Single-residue swaps in a minibinder against a recombinase

Target recombinase sequence: MRDTVDQFKKRYGAKVMAYEYLITNEDTWMGFVSAMCDLREETDKPLKIKVTASGKRSLSQNAFQHVIYGEISKYLVSKGRNDWTPAYTKENLKNNFLGWEEKEYIDVKTGVKSYRSVLRSTSKLDKGESYLFTTAILEWSESIGCKIRIPEDSEYMKLKRTQTE

Starting minibinder sequence: MSKSDRLHRAALRALRKARRYLKLFDRLMRKAANAKDPEERERYIELAWRALKREDRYRKRYQRLMKALMEELQREAA

All structures and outcomes described here were computed, not measured, and real binding may differ.

Carrying S2→H, the binder formed a predicted interaction about as strong as that of the starting design, which served as the baseline. Serine and histidine at this loop position both only grazed target R81. Binder M66 lost its contact with target Y88 at no evident cost, and the swap was not kept.

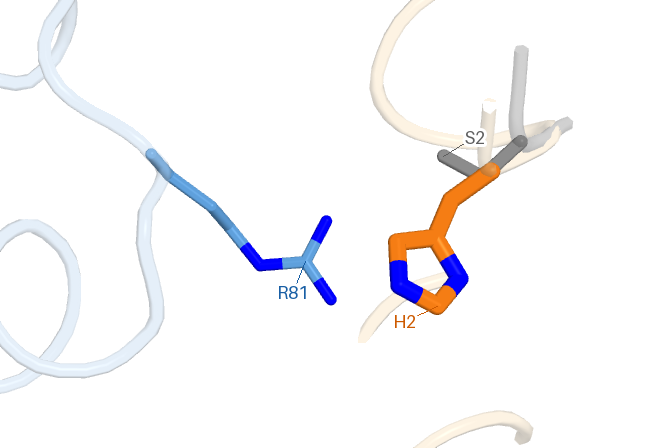
Binder swap S2→H, with the old side chain in gray, the new one in orange and target R81 in blue. Here and below, any dashes link polar atoms that lie close in one sampled model; only those that persist from model to model count as bonds in the text.

The mutant bearing R59→Y was predicted to underperform the baseline by a wide margin. In helix 2, R59 had rested against target W100 and hydrogen-bonded to target S117. Tyrosine may lack the flexible reach to do both, although the mutant could not be placed reliably on the target. Arginine was retained.

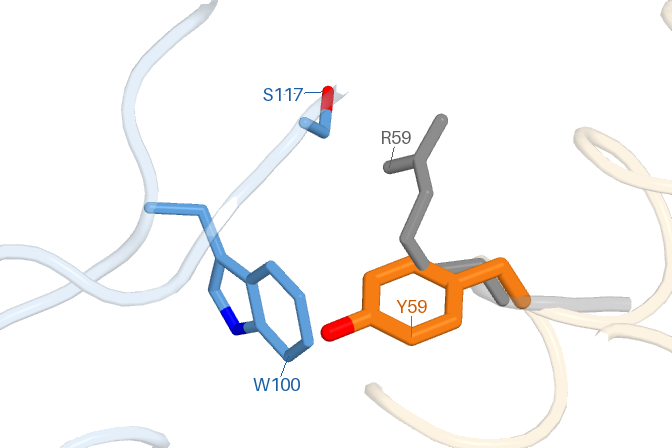
The R59→Y mutant laid onto the baseline pose, with target W100 and S117.

Where S2→N was made, predicted affinity was roughly preserved. Asparagine made no consistent contact with the target, suggesting that the glancing approach of serine to target R81 contributed little. The baseline was unchanged.

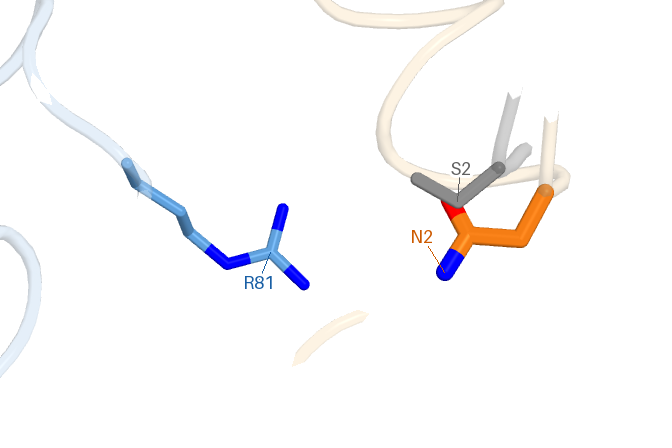
Binder swap S2→N, shown with target R81.

As a result of Q74→H, predicted affinity was reduced, and the swap was dropped. Q74, in helix 2, had lain against target W140 and I144 while hydrogen-bonding to target S143. The mutant's binding mode was uncertain, but a rigid imidazole may be unable to put a polar group where the glutamine amide sat.

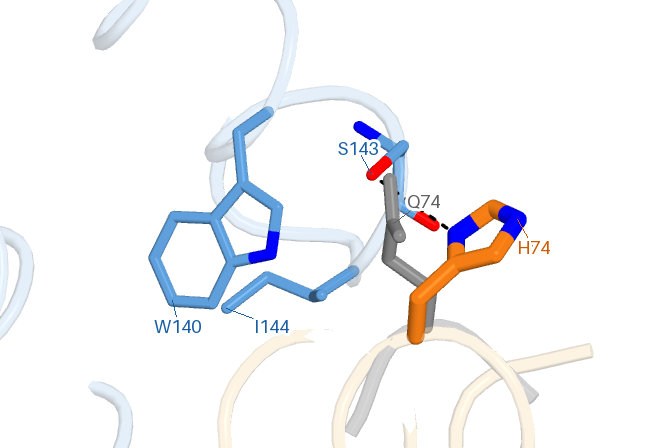
Binder swap Q74→H, with target W140, S143 and I144.

The Q74→W mutant was expected to bind far more weakly than the baseline. It too lacked a dependable placement. Although target W140 and I144 offer hydrophobic surface, both ring-bearing replacements fared poorly, suggesting a site suited to a slender, flexible polar side chain. Glutamine stayed.

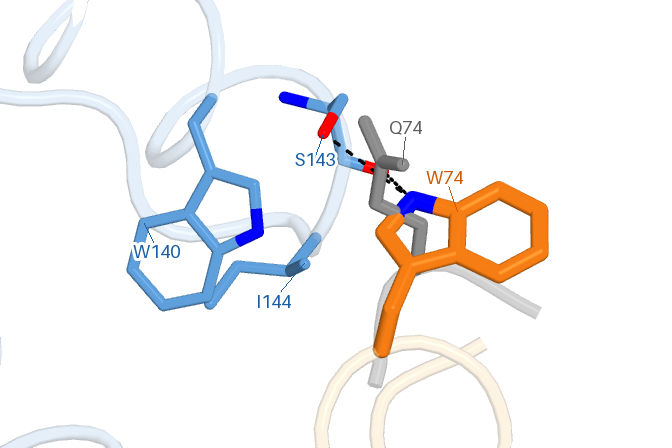
Binder swap Q74→W, with target W140, S143 and I144.

The R59→W mutant's predicted affinity sank far below the baseline, and the swap was discarded. No trustworthy arrangement of the complex emerged. As with tyrosine, an aromatic ring apparently could not replace arginine, whose flat, charged tip can lie against a tryptophan such as target W100 while donating hydrogen bonds.

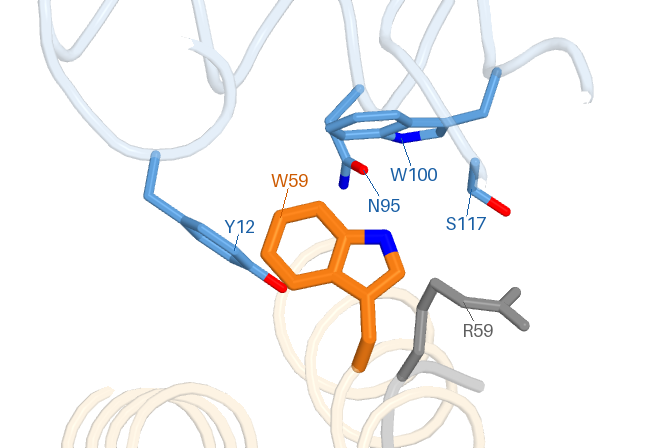
Binder swap R59→W, with target Y12, N95, W100 and S117.

Carrying L73→V, the binder formed a weaker predicted interaction than the baseline. L73, in helix 2, had nestled against target R81, W84 and W140. Valine is shorter and less favorable in a helix, and either property could have mattered, but the mutant's contacts were unresolved. Leucine was kept.

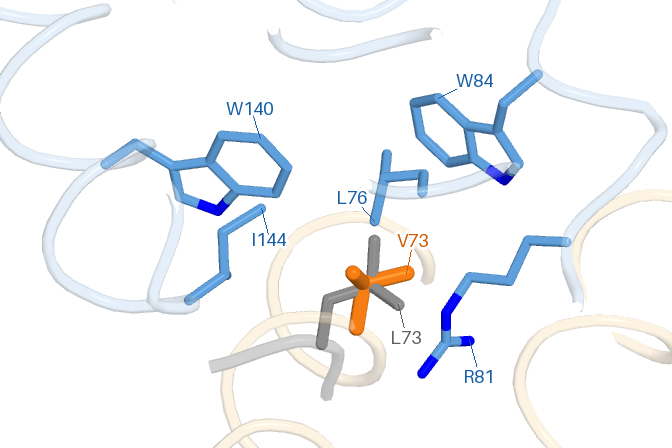
Binder swap L73→V, with target L76, R81, W84, W140 and I144.

The binder bearing K23→A was predicted to perform much like the baseline. Neither residue at this helix 1 position engaged the target consistently, which probably explains why the charge was dispensable. The swap was not carried forward.

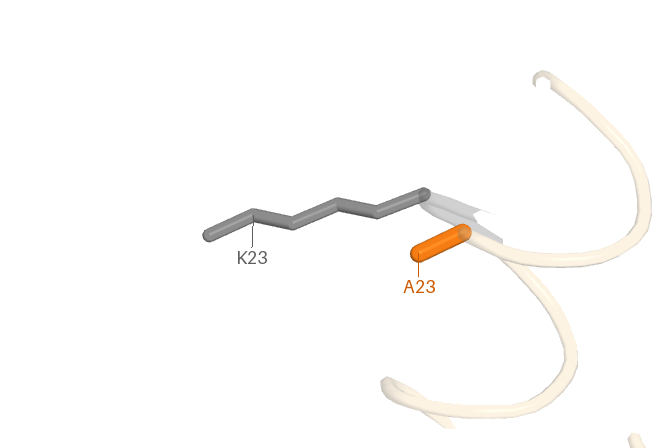
Binder swap K23→A, with no target residue near enough to be drawn.

Where E76→G was made, modelled affinity fell, so glutamate was retained. E76, near the end of helix 2, had formed a salt bridge with target R81. Glycine cannot supply that charge pair and may also fray the helix, though the mutant's placement was too uncertain to confirm either explanation.

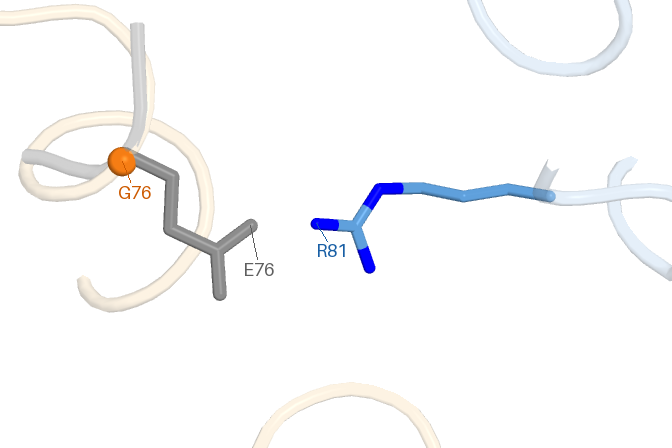
Binder swap E76→G, shown with target R81.

As a result of L69→K, a great deal of predicted affinity was lost. L69, in helix 2, had made a hydrophobic contact with target W84. The mutant had no well-defined binding mode; plausibly, a charged amine was costly to bury beside the indole ring. The baseline stood.

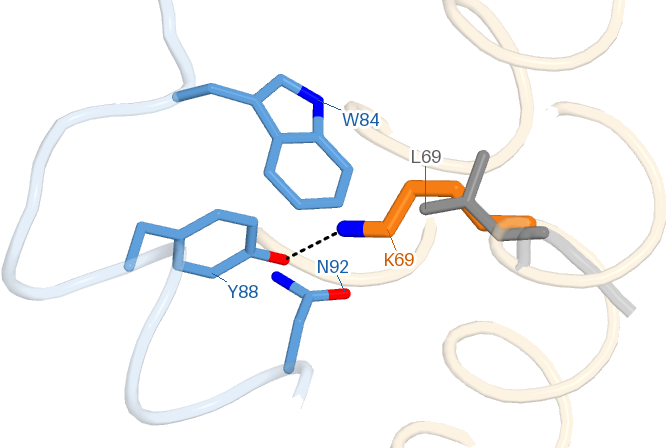
Binder swap L69→K, with target W84, Y88 and N92.

Compared with the baseline, the D26→W mutant was expected to bind more weakly, and it was set aside. D26, in helix 1, had been paired with target R116 in a salt bridge. The new contacts could not be established, but anything the bulky, neutral tryptophan offered apparently failed to make up for the missing charge.

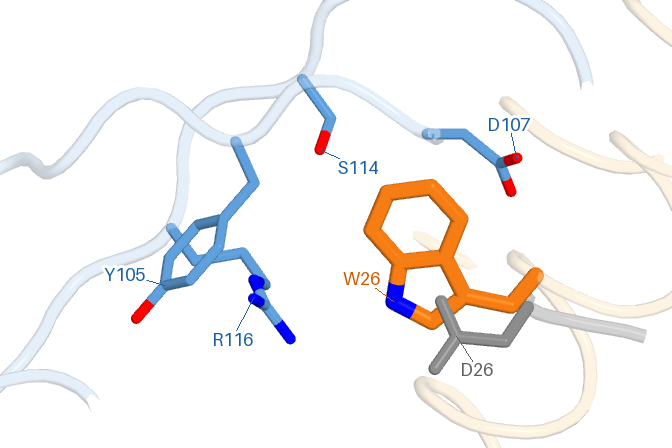
Binder swap D26→W, with target Y105, D107, S114 and R116.

The M66→I mutant's computed affinity rose above the baseline. In helix 2, methionine had touched target Y88 and N92, whereas isoleucine kept only the N92 contact. Elsewhere, binder Y62 gained a hydrogen bond to target N92, and binder Q74 lost contact with target I144. The more compact side chain may have let the helix settle differently, but the contacts alone did not clearly explain the gain. This mutant became the baseline.

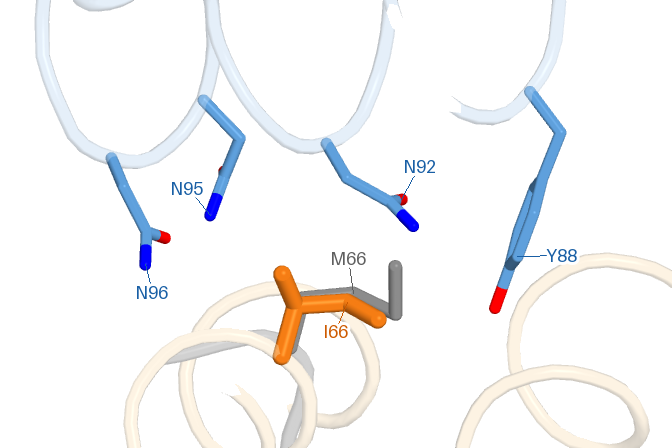
Binder swap M66→I, with target Y88, N92, N95 and N96.

Carrying M70→F, the binder formed a stronger predicted interaction than the new baseline. M70, in helix 2, had sat among target N92, N96, F97 and W140, with a backbone hydrogen bond to W140. Phenylalanine preserved all of this and also reached target W84 and L93, so its ring probably filled this largely aromatic pocket more completely. The swap was carried forward alongside M66→I.

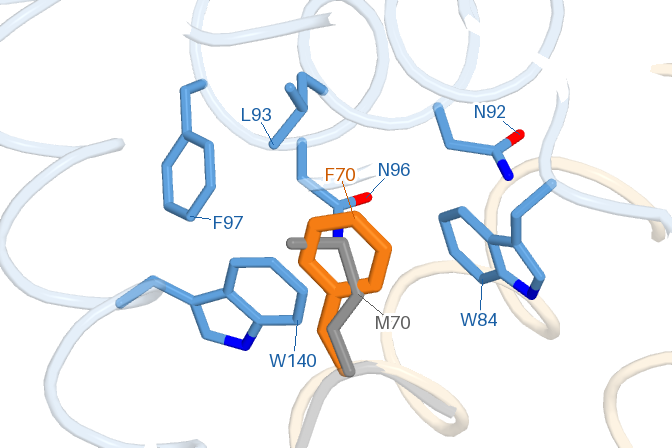
Binder swap M70→F, with target W84, N92, L93, N96, F97 and W140.

The mutant bearing Q63→D was predicted to fall far short of the baseline. Q63, in helix 2, had spanned target N95 and W100. Aspartate stayed against N95 and hydrogen-bonded to it, and binder I66 also gained contact with N95, but position 63 no longer reached W100. That loss, perhaps with the cost of partly burying a charge, seemingly outweighed the additions. Glutamine was retained.

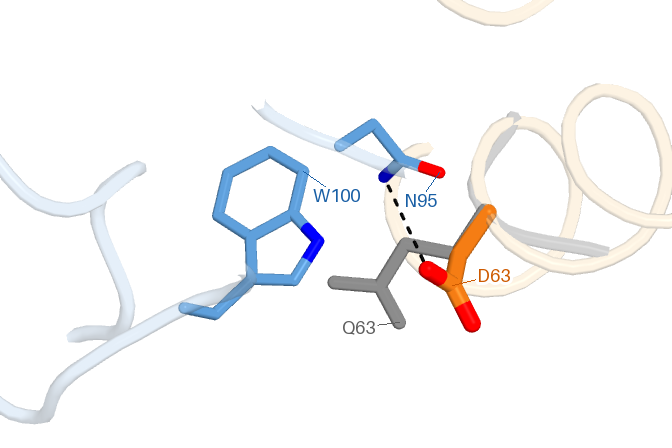
Binder swap Q63→D, with the previous binder laid onto the new pose and target N95 and W100 drawn.

Where A77→G was made, predicted affinity declined. Alanine at the end of helix 2 had leaned on target I144, whereas glycine only brushed target S143. Binder I66 again picked up a contact with target N95, but the missing methyl group, or a looser helix end, probably mattered more. The swap was not adopted.

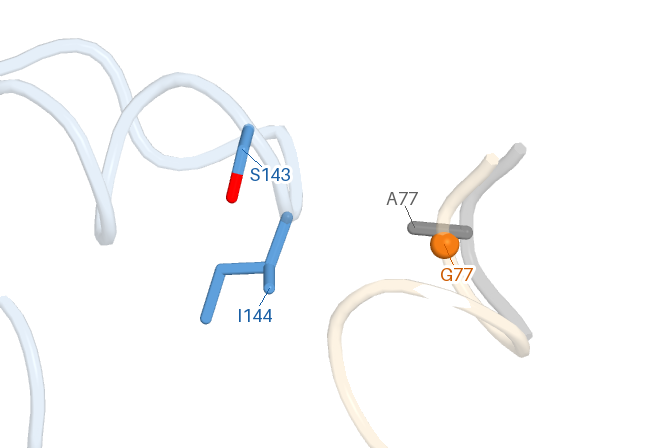
Binder swap A77→G, with target S143 and I144.

As a result of H8→N, a great deal of predicted affinity was gained. In the baseline, H8 in helix 1 had lain against target D83 and W84. Asparagine exchanged that packing for hydrogen bonds to target D83 and Y88. Its small amide, which can both donate and accept, probably fitted the carboxylate and the tyrosine hydroxyl better than the imidazole had. The swap was kept.

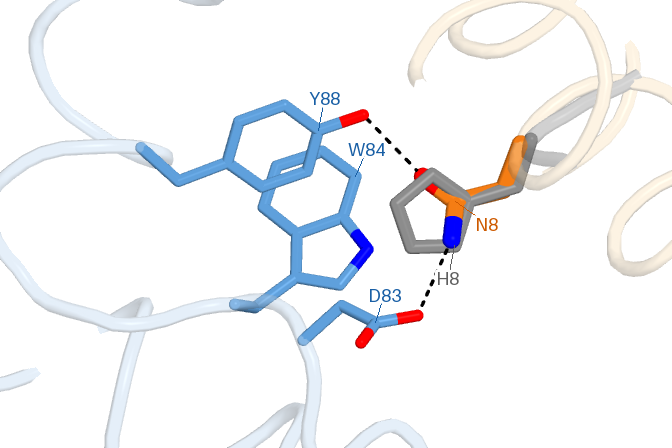
Binder swap H8→N, with target D83, W84 and Y88.

The best design combined H8→N, M66→I and M70→F. Its interface was modelled with confidence, and it was predicted to be far better than the starting design.

Final minibinder sequence: MSKSDRLNRAALRALRKARRYLKLFDRLMRKAANAKDPEERERYIELAWRALKREDRYRKRYQRLIKALFEELQREAA

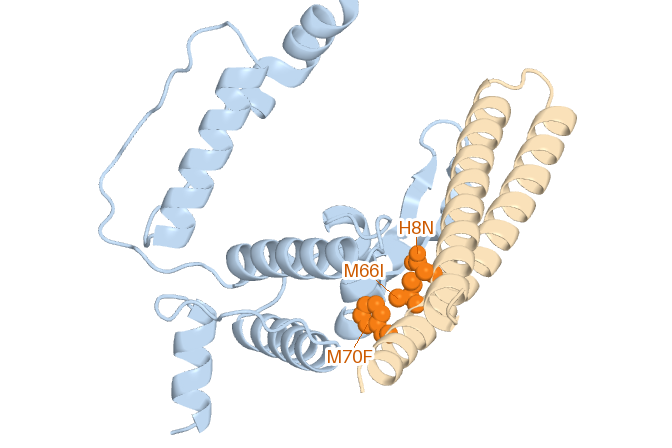
The final complex, with the target in pale blue, the binder in pale orange and the side chains from H8→N, M66→I and M70→F as orange spheres.

Overall, the predictions favored a hydrophobic face on binder helix 2, with an aromatic F70 in the pocket lined by target W84, L93, F97 and W140. Leucines at binder positions 69 and 73 flanked it, with a compact I66 against target N92 and A77 against target I144. Long, flexible polar side chains were preferred around this core: binder R59 and Q63 at target W100, and binder Q74 at target W140 and S143. The predictions also favored a small amide at binder position 8 for target D83 and Y88, and acids at binder positions 26 and 76 for target R116 and R81, respectively.

The binder changes to avoid, on these predictions, were aromatic rings at 59 or 74, lysine at 69, the shorter aspartate at 63 or valine at 73, glycine at 76 or 77, and tryptophan in place of the acid at 26. The swaps tried at binder positions 2 and 23 made little predicted difference.